A binder for this site on the AraC-type arabinose-binding/dimerisation domain-containing protein had to reconcile two kinds of chemistry. Aromatic rings, which offer surface for nonpolar packing, lay among acidic and basic side chains, which are costly to remove from water unless they receive a polar partner.

The target sequence was: MPIPIIRLYTGDDGESHFEQTTIETEPHGDVVIMSGLQDCHEVQFAETASGGGYDWHNAPRRQYVITLTGTLEFTNRTGDTQLIRPGDILLAEDTTGGGHKWKLVDDQPWRRCYVHLESD

The starting binder was an antibody Fv with the sequence: VH: QVQLQQSGPRLVRPSQTLSLTCAISGDSNPNRRIALSWIRQSPSRGLEWLGRTYYSSRWSDDYAVSVKSRITVNPDTSRNQFTLQLNSVTPEDTALYYCARSEEYSPEGPPFFHYWGQGTLVTVSS VL: QSALTQPASVSGSPGQSITISCTGTSSGGVRIMLVSWYQQHPDKAPKVLLYEDNKRASGVSSRFSGSKSGNTASLTISGLQAEDQADYHCSSYLNANTWVFGGGTKLTVL

The two are predicted to dock like this:
Amino acid sequence: MPIPIIRLYTGDDGESHFEQTTIETEPHGDVVIMSGLQDCHEVQFAETASGGGYDWHNAPRRQYVITLTGTLEFTNRTGDTQLIRPGDILLAEDTTGGGHKWKLVDDQPWRRCYVHLESD
Amino acid sequence: QVQLQQSGPRLVRPSQTLSLTCAISGDSNPNRRIALSWIRQSPSRGLEWLGRTYYSSRWSDDYAVSVKSRITVNPDTSRNQFTLQLNSVTPEDTALYYCARSEEYSPEGPPFFHYWGQGTLVTVSS
Amino acid sequence: QSALTQPASVSGSPGQSITISCTGTSSGGVRIMLVSWYQQHPDKAPKVLLYEDNKRASGVSSRFSGSKSGNTASLTISGLQAEDQADYHCSSYLNANTWVFGGGTKLTVL
């Protein structure tokens, strides 16, 4: 049973795209699934107050963004939107191109954890 | 408060290497990623970002395409300094050179250049 | 040619408001992102005024404000004062790891 994630990446058109995909896992015993190990550099926690948003930008680096509270709407330059909810894992890889923007769409703060990864 | 003090020669001949040093004092925030940049200014090109070095489990560099083949930015943590080396200079490299320090103020966004050195005017001529 | 276009000069009288624009150029496909603004007095290093389009750096007067619409960012200075006479530079990312600056705007306070 794979672990669902949302991948945000720069396509060949130079624009950010959202992809529903998974972290690959294998069973270990009856009740556990595990991914392979993945190197990372740093972990960073942040919180943005309710009503917050952030205009067009790129991911500063390849990273997971794990949402703990808050519901956000992410938007790319072509007008596609993606909701990000508590428990969602975003793999942000759009380090080039037109970027994305986001806003909170509920009245909760956006509390999240960043896991900084190697570039691919 | 953070202060940046520059040093280095003010006259360099064509084809030589331009070397400048920036000493940092007053740094007090260990929990933010910092980047150490060089920026130059000339009447014809205005302000021009050249490159940076930053630490994230190791030192990493980013360089402007226009100088990428000739530039190195080196940290010297033992002396709390960093340097610019620009190889094979021409008269078009004549400019006022600044070092700058940026800090991460948002996890989503790029840092900005909050602290600047005093500037060093470098002339490249025979 | 600079990737960001600013007017070469603007002027105003004490007490007035002025606005300086910063527009990404179409020739390079430059789409501005988060913009910073720097003030530079003669013979001095630049000093950051605004970052992330509209956030003031520590110690910067509320007379300085920023906005962005489409591919144009704007710096507004209200209640113009003689010491505001300086050069003003905008900057934006070109991707996560590079920066560009505008050509600069000379503000004259008359």

None of the binders described here was made or assayed; their structures and binding effects are all predictions. Residues are numbered sequentially along each chain, not by an antibody convention. Binder residues carry the prefix VH or VL, and unprefixed residues belong to the target. Each variant was built from, and compared with, the best design so far, termed the template.

The first variant, VH Ser56→His, replaced a CDR-H2 serine that hydrogen-bonded to Glu42. The predicted effect was neutral, and the starting design remained the template. The imidazole lay against Glu42, Arg61 and His116 and hydrogen-bonded to the last of these, so the new contacts may simply have compensated for the bond given up.

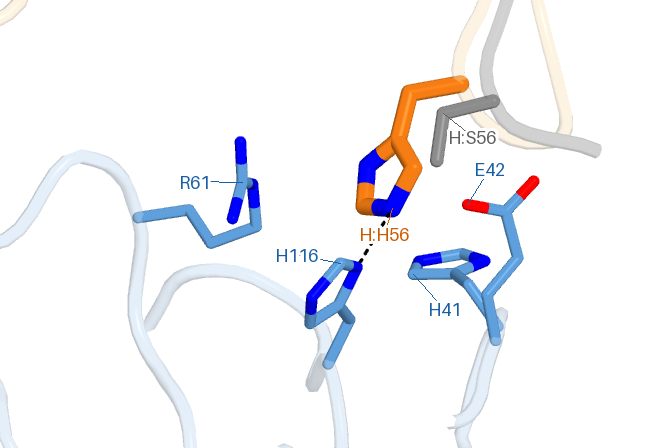
VH Ser56→His beside His41, Glu42, Arg61 and His116, with the old side chain in gray, the new in orange and target residues in blue. Throughout, dashed lines are the polar contacts of just the one model drawn; some don't hold up in repeat predictions, and the text doesn't count them.

In CDR-H3, VH Ser106→Lys lengthened a side chain that rested against Tyr54. By the model, this variant was about as likely to bind as the template, and it was not retained. The lysine kept the Tyr54 contact but formed no salt bridge, which suggested that its charge had little to offer there.

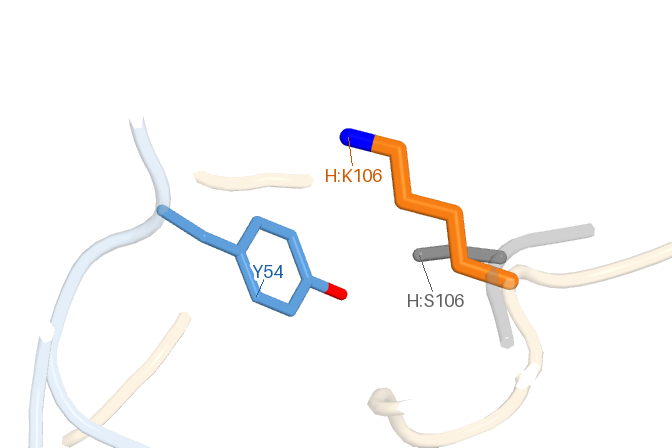
VH Ser106→Lys with the target's Tyr54.

VL Asn95→Phe put an aromatic ring in place of a CDR-L3 amide that contacted Thr96. The substitution was predicted to diminish binding severely and was discarded. The complex could not be modelled with confidence, leaving the cause uncertain, although a large nonpolar ring may have been hard to accommodate against this threonine- and glycine-rich target loop.

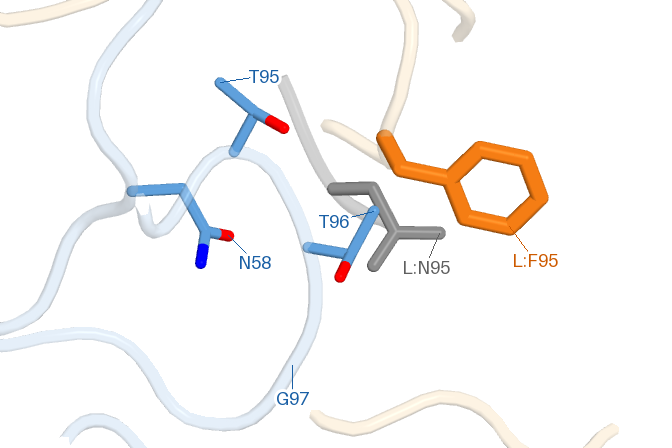
VL Asn95→Phe near Asn58, Thr95, Thr96 and Gly97.

The double substitution VH Ser106→His/Glu108→Asp altered two CDR-H3 residues that touched Tyr54. The glutamate also contacted His57 and Trp102, formed a salt bridge with Arg112 and hydrogen-bonded to Tyr114. Superior by the score, this variant became the template. The histidine lay against Tyr54, while the aspartate preserved both polar interactions and packed against Tyr54 and Tyr114, leaving His57 and Trp102. A shorter acid may have held the same partners at a lower cost in flexibility, but neither substitution could be credited separately.

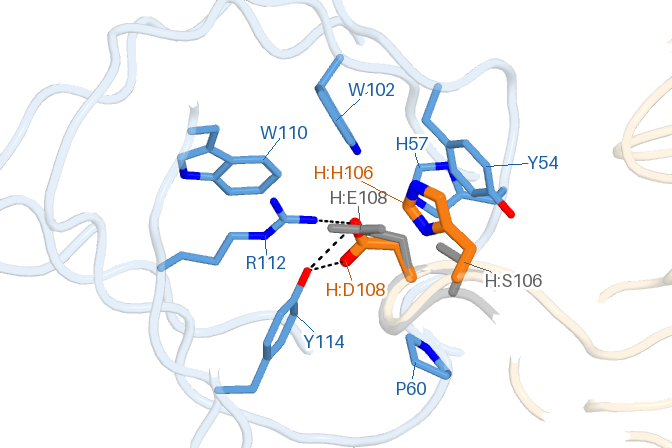
VH Ser106→His/Glu108→Asp among Tyr54, His57, Trp102, Arg112 and Tyr114.

VH His106→Ile next exchanged the ring lying against Tyr54 for a branched aliphatic group. The predicted effect was strongly negative, so the histidine stayed. Isoleucine only grazed Tyr54, and a hydrogen bond from VH Glu104 to Gln44 disappeared. Branching close to the backbone may have disturbed the shape of the loop.

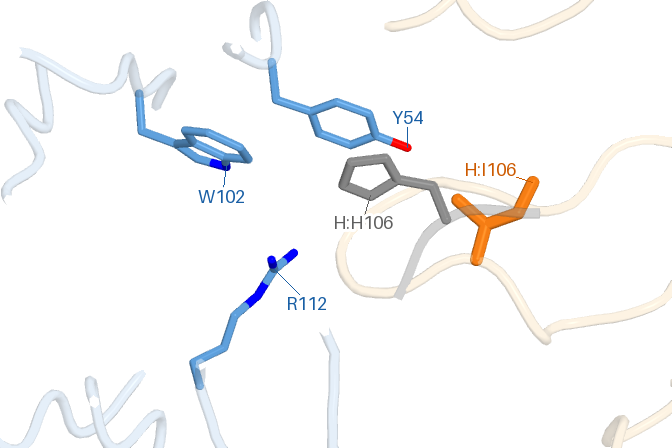
VH His106→Ile with Tyr54, Trp102 and Arg112.

VH His106→Ser/VL Leu34→Ile changed one Tyr54 contact in each chain. The score was essentially level, and the template was kept. Both new residues still met Tyr54, and the CDR-L1 isoleucine added contact with Asp55 and a backbone-to-backbone hydrogen bond with Trp56, whereas VH Glu104 lost its bond to Gln44. Either the histidine had contributed little, or gains in VL offset its removal.

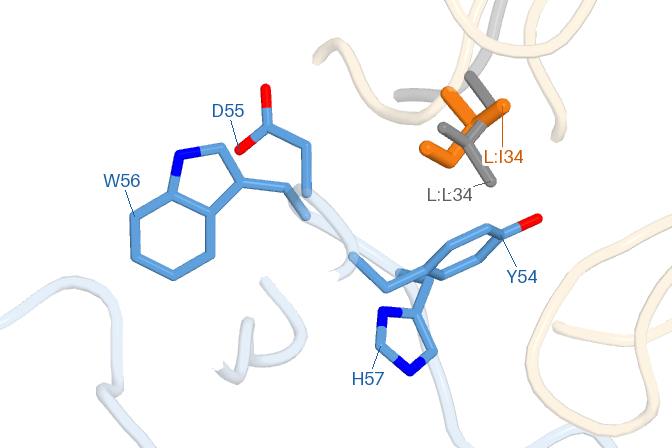
VL Leu34→Ile alongside Tyr54, Asp55, Trp56 and His57.

With VH His106→Tyr, a larger ring replaced the imidazole beside Tyr54. This variant was less likely to bind, by the model, and was set aside. The tyrosine made no lasting target contact, and the bond from VH Glu104 to Gln44 was again absent. Since the preceding variant had lost that bond without a net penalty, reduced Tyr54 packing seemed the better explanation for both tyrosine and isoleucine at this position.

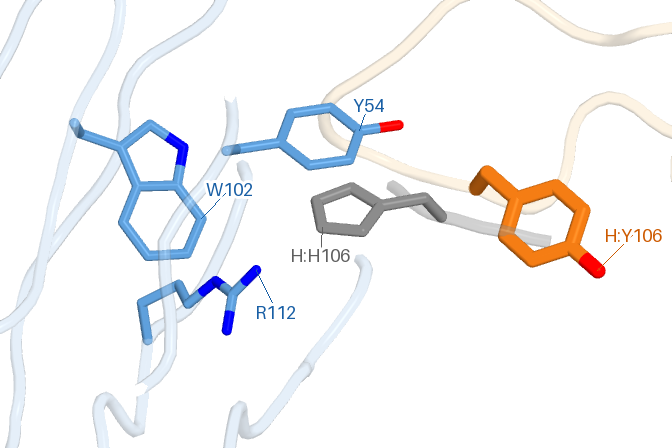
VH His106→Tyr with Tyr54, Trp102 and Arg112.

VL Tyr93→Arg introduced a charge at a CDR-L3 position that only brushed Asn58. Predicted binding hardly moved, and the tyrosine was retained. The arginine made marginal contact with Pro60 and found no acidic partner on the target, so one slight contact had apparently replaced another.

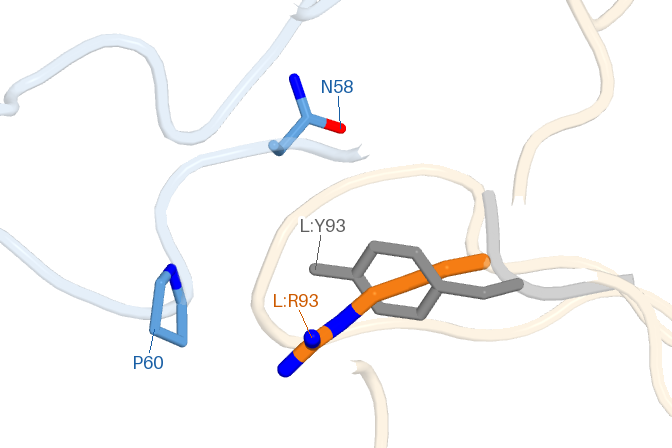
VL Tyr93→Arg near Asn58 and Pro60.

VH Asp108→Ile/VL Ala96→Gly replaced the carboxylate that engaged Arg112 and Tyr114, together with a CDR-L3 alanine at the edge of Thr95. The variant was far inferior by the score and was dropped. Isoleucine packed against Tyr54, His57, Pro60, Trp102 and Tyr114 but could form neither the salt bridge nor the hydrogen bond, and the glycine merely skimmed Thr95 and Thr96. Nonpolar contact probably could not repay the loss of the charge pairing, although added flexibility at the glycine may also have contributed.

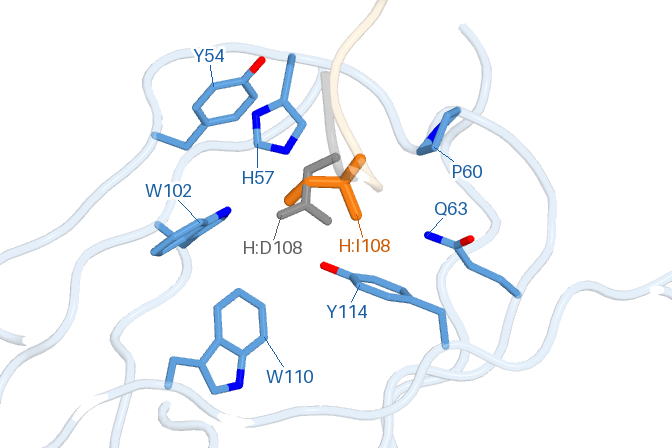
VH Asp108→Ile among Tyr54, His57, Pro60, Trp102 and Tyr114.

In CDR-H2, VH Ser60→Arg extended a residue that had no stable contact with the target. The substitution was predicted to boost binding and was carried forward. The arginine formed a salt bridge with Glu118 and both packed against and hydrogen-bonded to His41, while VH Ser57 gave up its own bond to that histidine. The longer side chain presumably brought a complementary charge to an acid beyond the reach of serine.

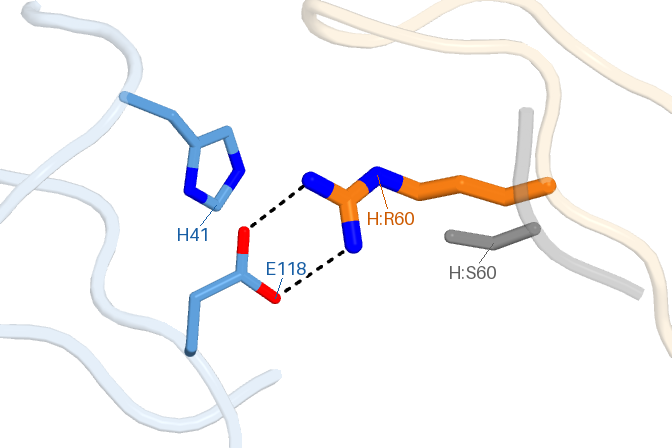
VH Ser60→Arg with His41 and Glu118.

VH Ser56→Asn altered a serine that, in the new template, hydrogen-bonded to both His41 and Glu42. The predicted effect was negative, and serine was kept. Asparagine made neither bond and only glancing contact with His41, Glu42, Arg61 and His116. It appeared to sacrifice the hydroxyl's geometry without supplying the compensating contacts seen earlier with histidine.

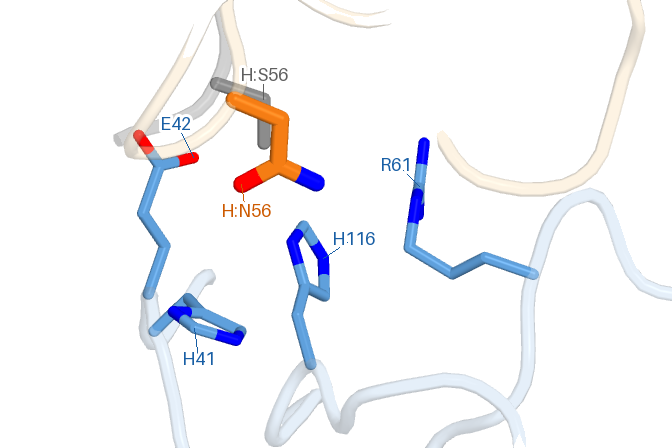
VH Ser56→Asn beside His41, Glu42, Arg61 and His116.

VL Leu34→Tyr placed a phenol where leucine rested on Tyr54. By the model, the variant was much less likely to bind, and it was rejected. No reliable arrangement of the complex emerged, so its contacts could not be assessed. Given that isoleucine had been tolerated within a double substitution, the space may have suited only a moderately sized side chain.

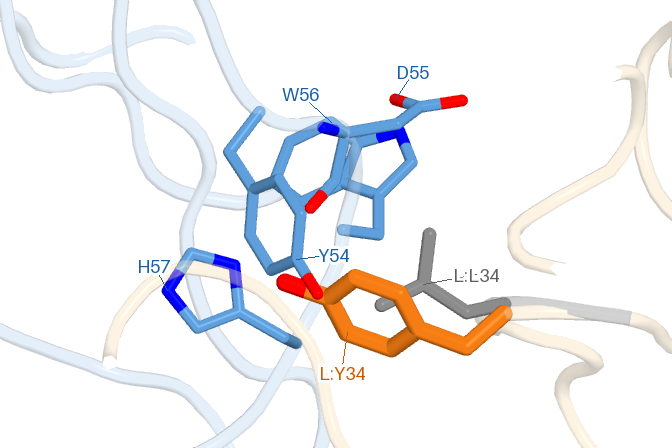
VL Leu34→Tyr superimposed on the template's pose, with Tyr54, Asp55, Trp56 and His57.

VH Ser57→Tyr enlarged a CDR-H2 residue in contact with His41. It proved neither superior nor inferior by the score and was not adopted. The tyrosine still lay against His41, and a backbone hydrogen bond to Glu42 appeared, suggesting that there was room for the ring but little use for it.

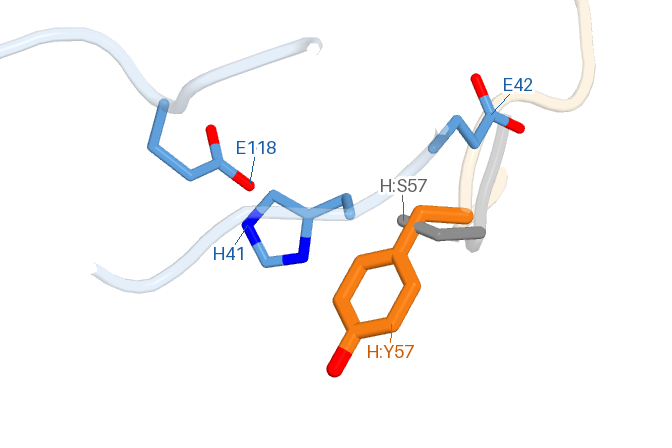
VH Ser57→Tyr near His41, Glu42 and Glu118.

In CDR-L2, VL Ala57→Pro changed a residue with no persistent target contact. The predicted effect was negligible, leaving the template unchanged. Proline likewise stayed clear of the target, which probably accounted for the indifference.

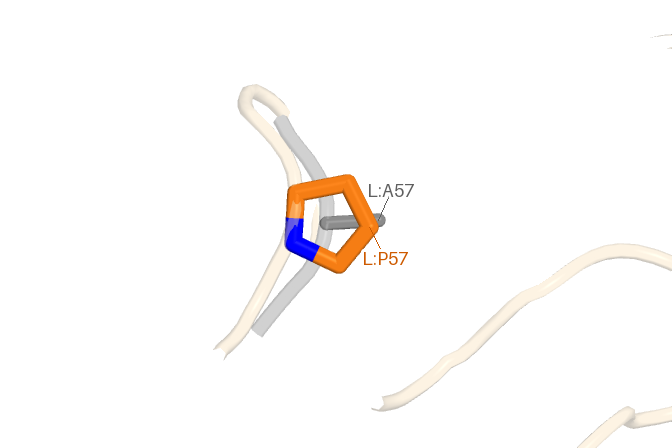
VL Ala57→Pro, with no target residue near enough to be shown.

VH Ala35→Tyr added bulk at a CDR-H1 position that did not consistently touch the target. The predicted effect was positive, and the variant became the template. The tyrosine itself scarcely reached Arg61, but VH Pro107 gained packing against Ala46. The ring may have acted indirectly by supporting CDR-H3, since its own target contact was too slight to explain the result.

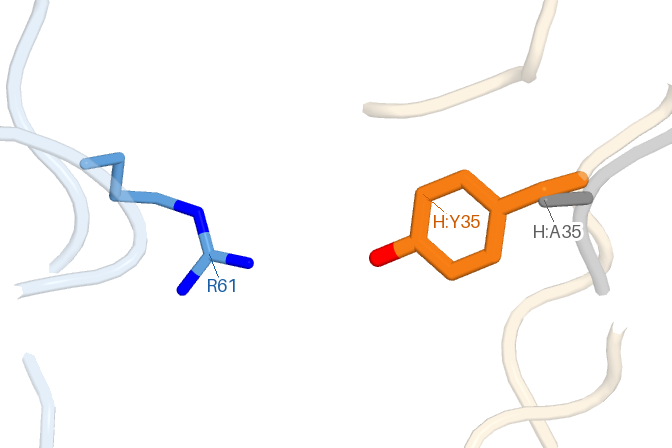
VH Ala35→Tyr with the target's Arg61.

VL Ile32→Leu shifted the branch point of a CDR-L1 residue whose backbone hydrogen-bonded to Arg77. Binding was predicted to be much the same, and isoleucine remained. Leucine preserved the bond, as might be expected of a main-chain interaction.

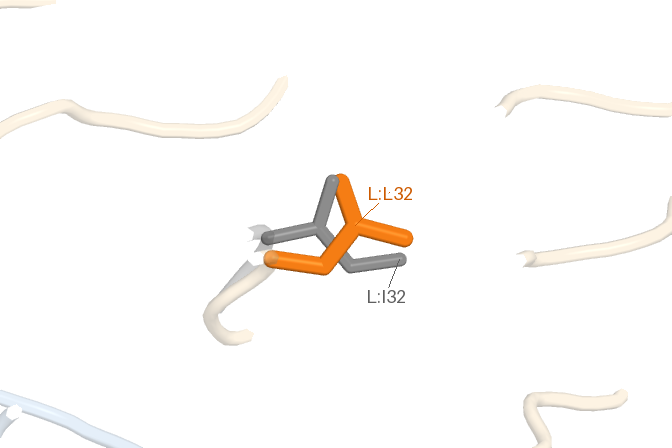
VL Ile32→Leu, drawn without target residues.

The best design overall therefore carried VH Ala35→Tyr/Ser60→Arg/Ser106→His/Glu108→Asp, with VL unchanged. It was far superior to the starting design by the score, and its interface was predicted with confidence.

Its sequence was: VH: QVQLQQSGPRLVRPSQTLSLTCAISGDSNPNRRIYLSWIRQSPSRGLEWLGRTYYSSRWRDDYAVSVKSRITVNPDTSRNQFTLQLNSVTPEDTALYYCARSEEYHPDGPPFFHYWGQGTLVTVSS VL: QSALTQPASVSGSPGQSITISCTGTSSGGVRIMLVSWYQQHPDKAPKVLLYEDNKRASGVSSRFSGSKSGNTASLTISGLQAEDQADYHCSSYLNANTWVFGGGTKLTVL

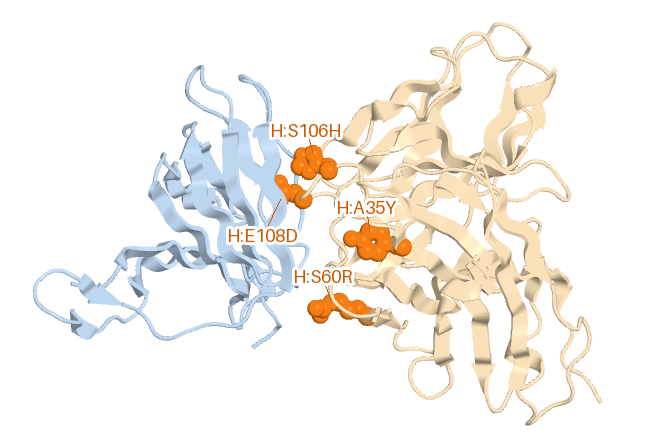
The final complex, with the target in pale blue, the binder in pale orange and side chains differing from the start as orange spheres.

Taken together, the predictions favored a binder that packed around Tyr54 while pairing the target's charges. VH His106, VH Asp108, VL Leu34 and VL Glu52 all met that ring, and VL Met33 covered Trp56 and His57. The preferred designs had an acid at VH 108 for Arg112 and Tyr114, a side chain at VH 106 able to stay against Tyr54, such as histidine or serine, and a medium-sized aliphatic residue at VL 34. Around His41, the model favored arginine at VH 60, reaching Glu118, and a residue at VH 56 that maintained hydrogen bonding, as serine did. Tyrosine was preferred to alanine at VH 35, possibly as a support. Further salt bridges, never varied, joined VH Arg33 to Glu42, VH Arg58 to Glu118, VL Arg31 to Glu15 and VL Lys68 to Asp55.

The predictions argued against large aromatic rings at VL 34 and VL 95, isoleucine or tyrosine at VH 106, asparagine at VH 56 and, on the evidence of a double substitution, trading the carboxylate at VH 108 for hydrophobic contact.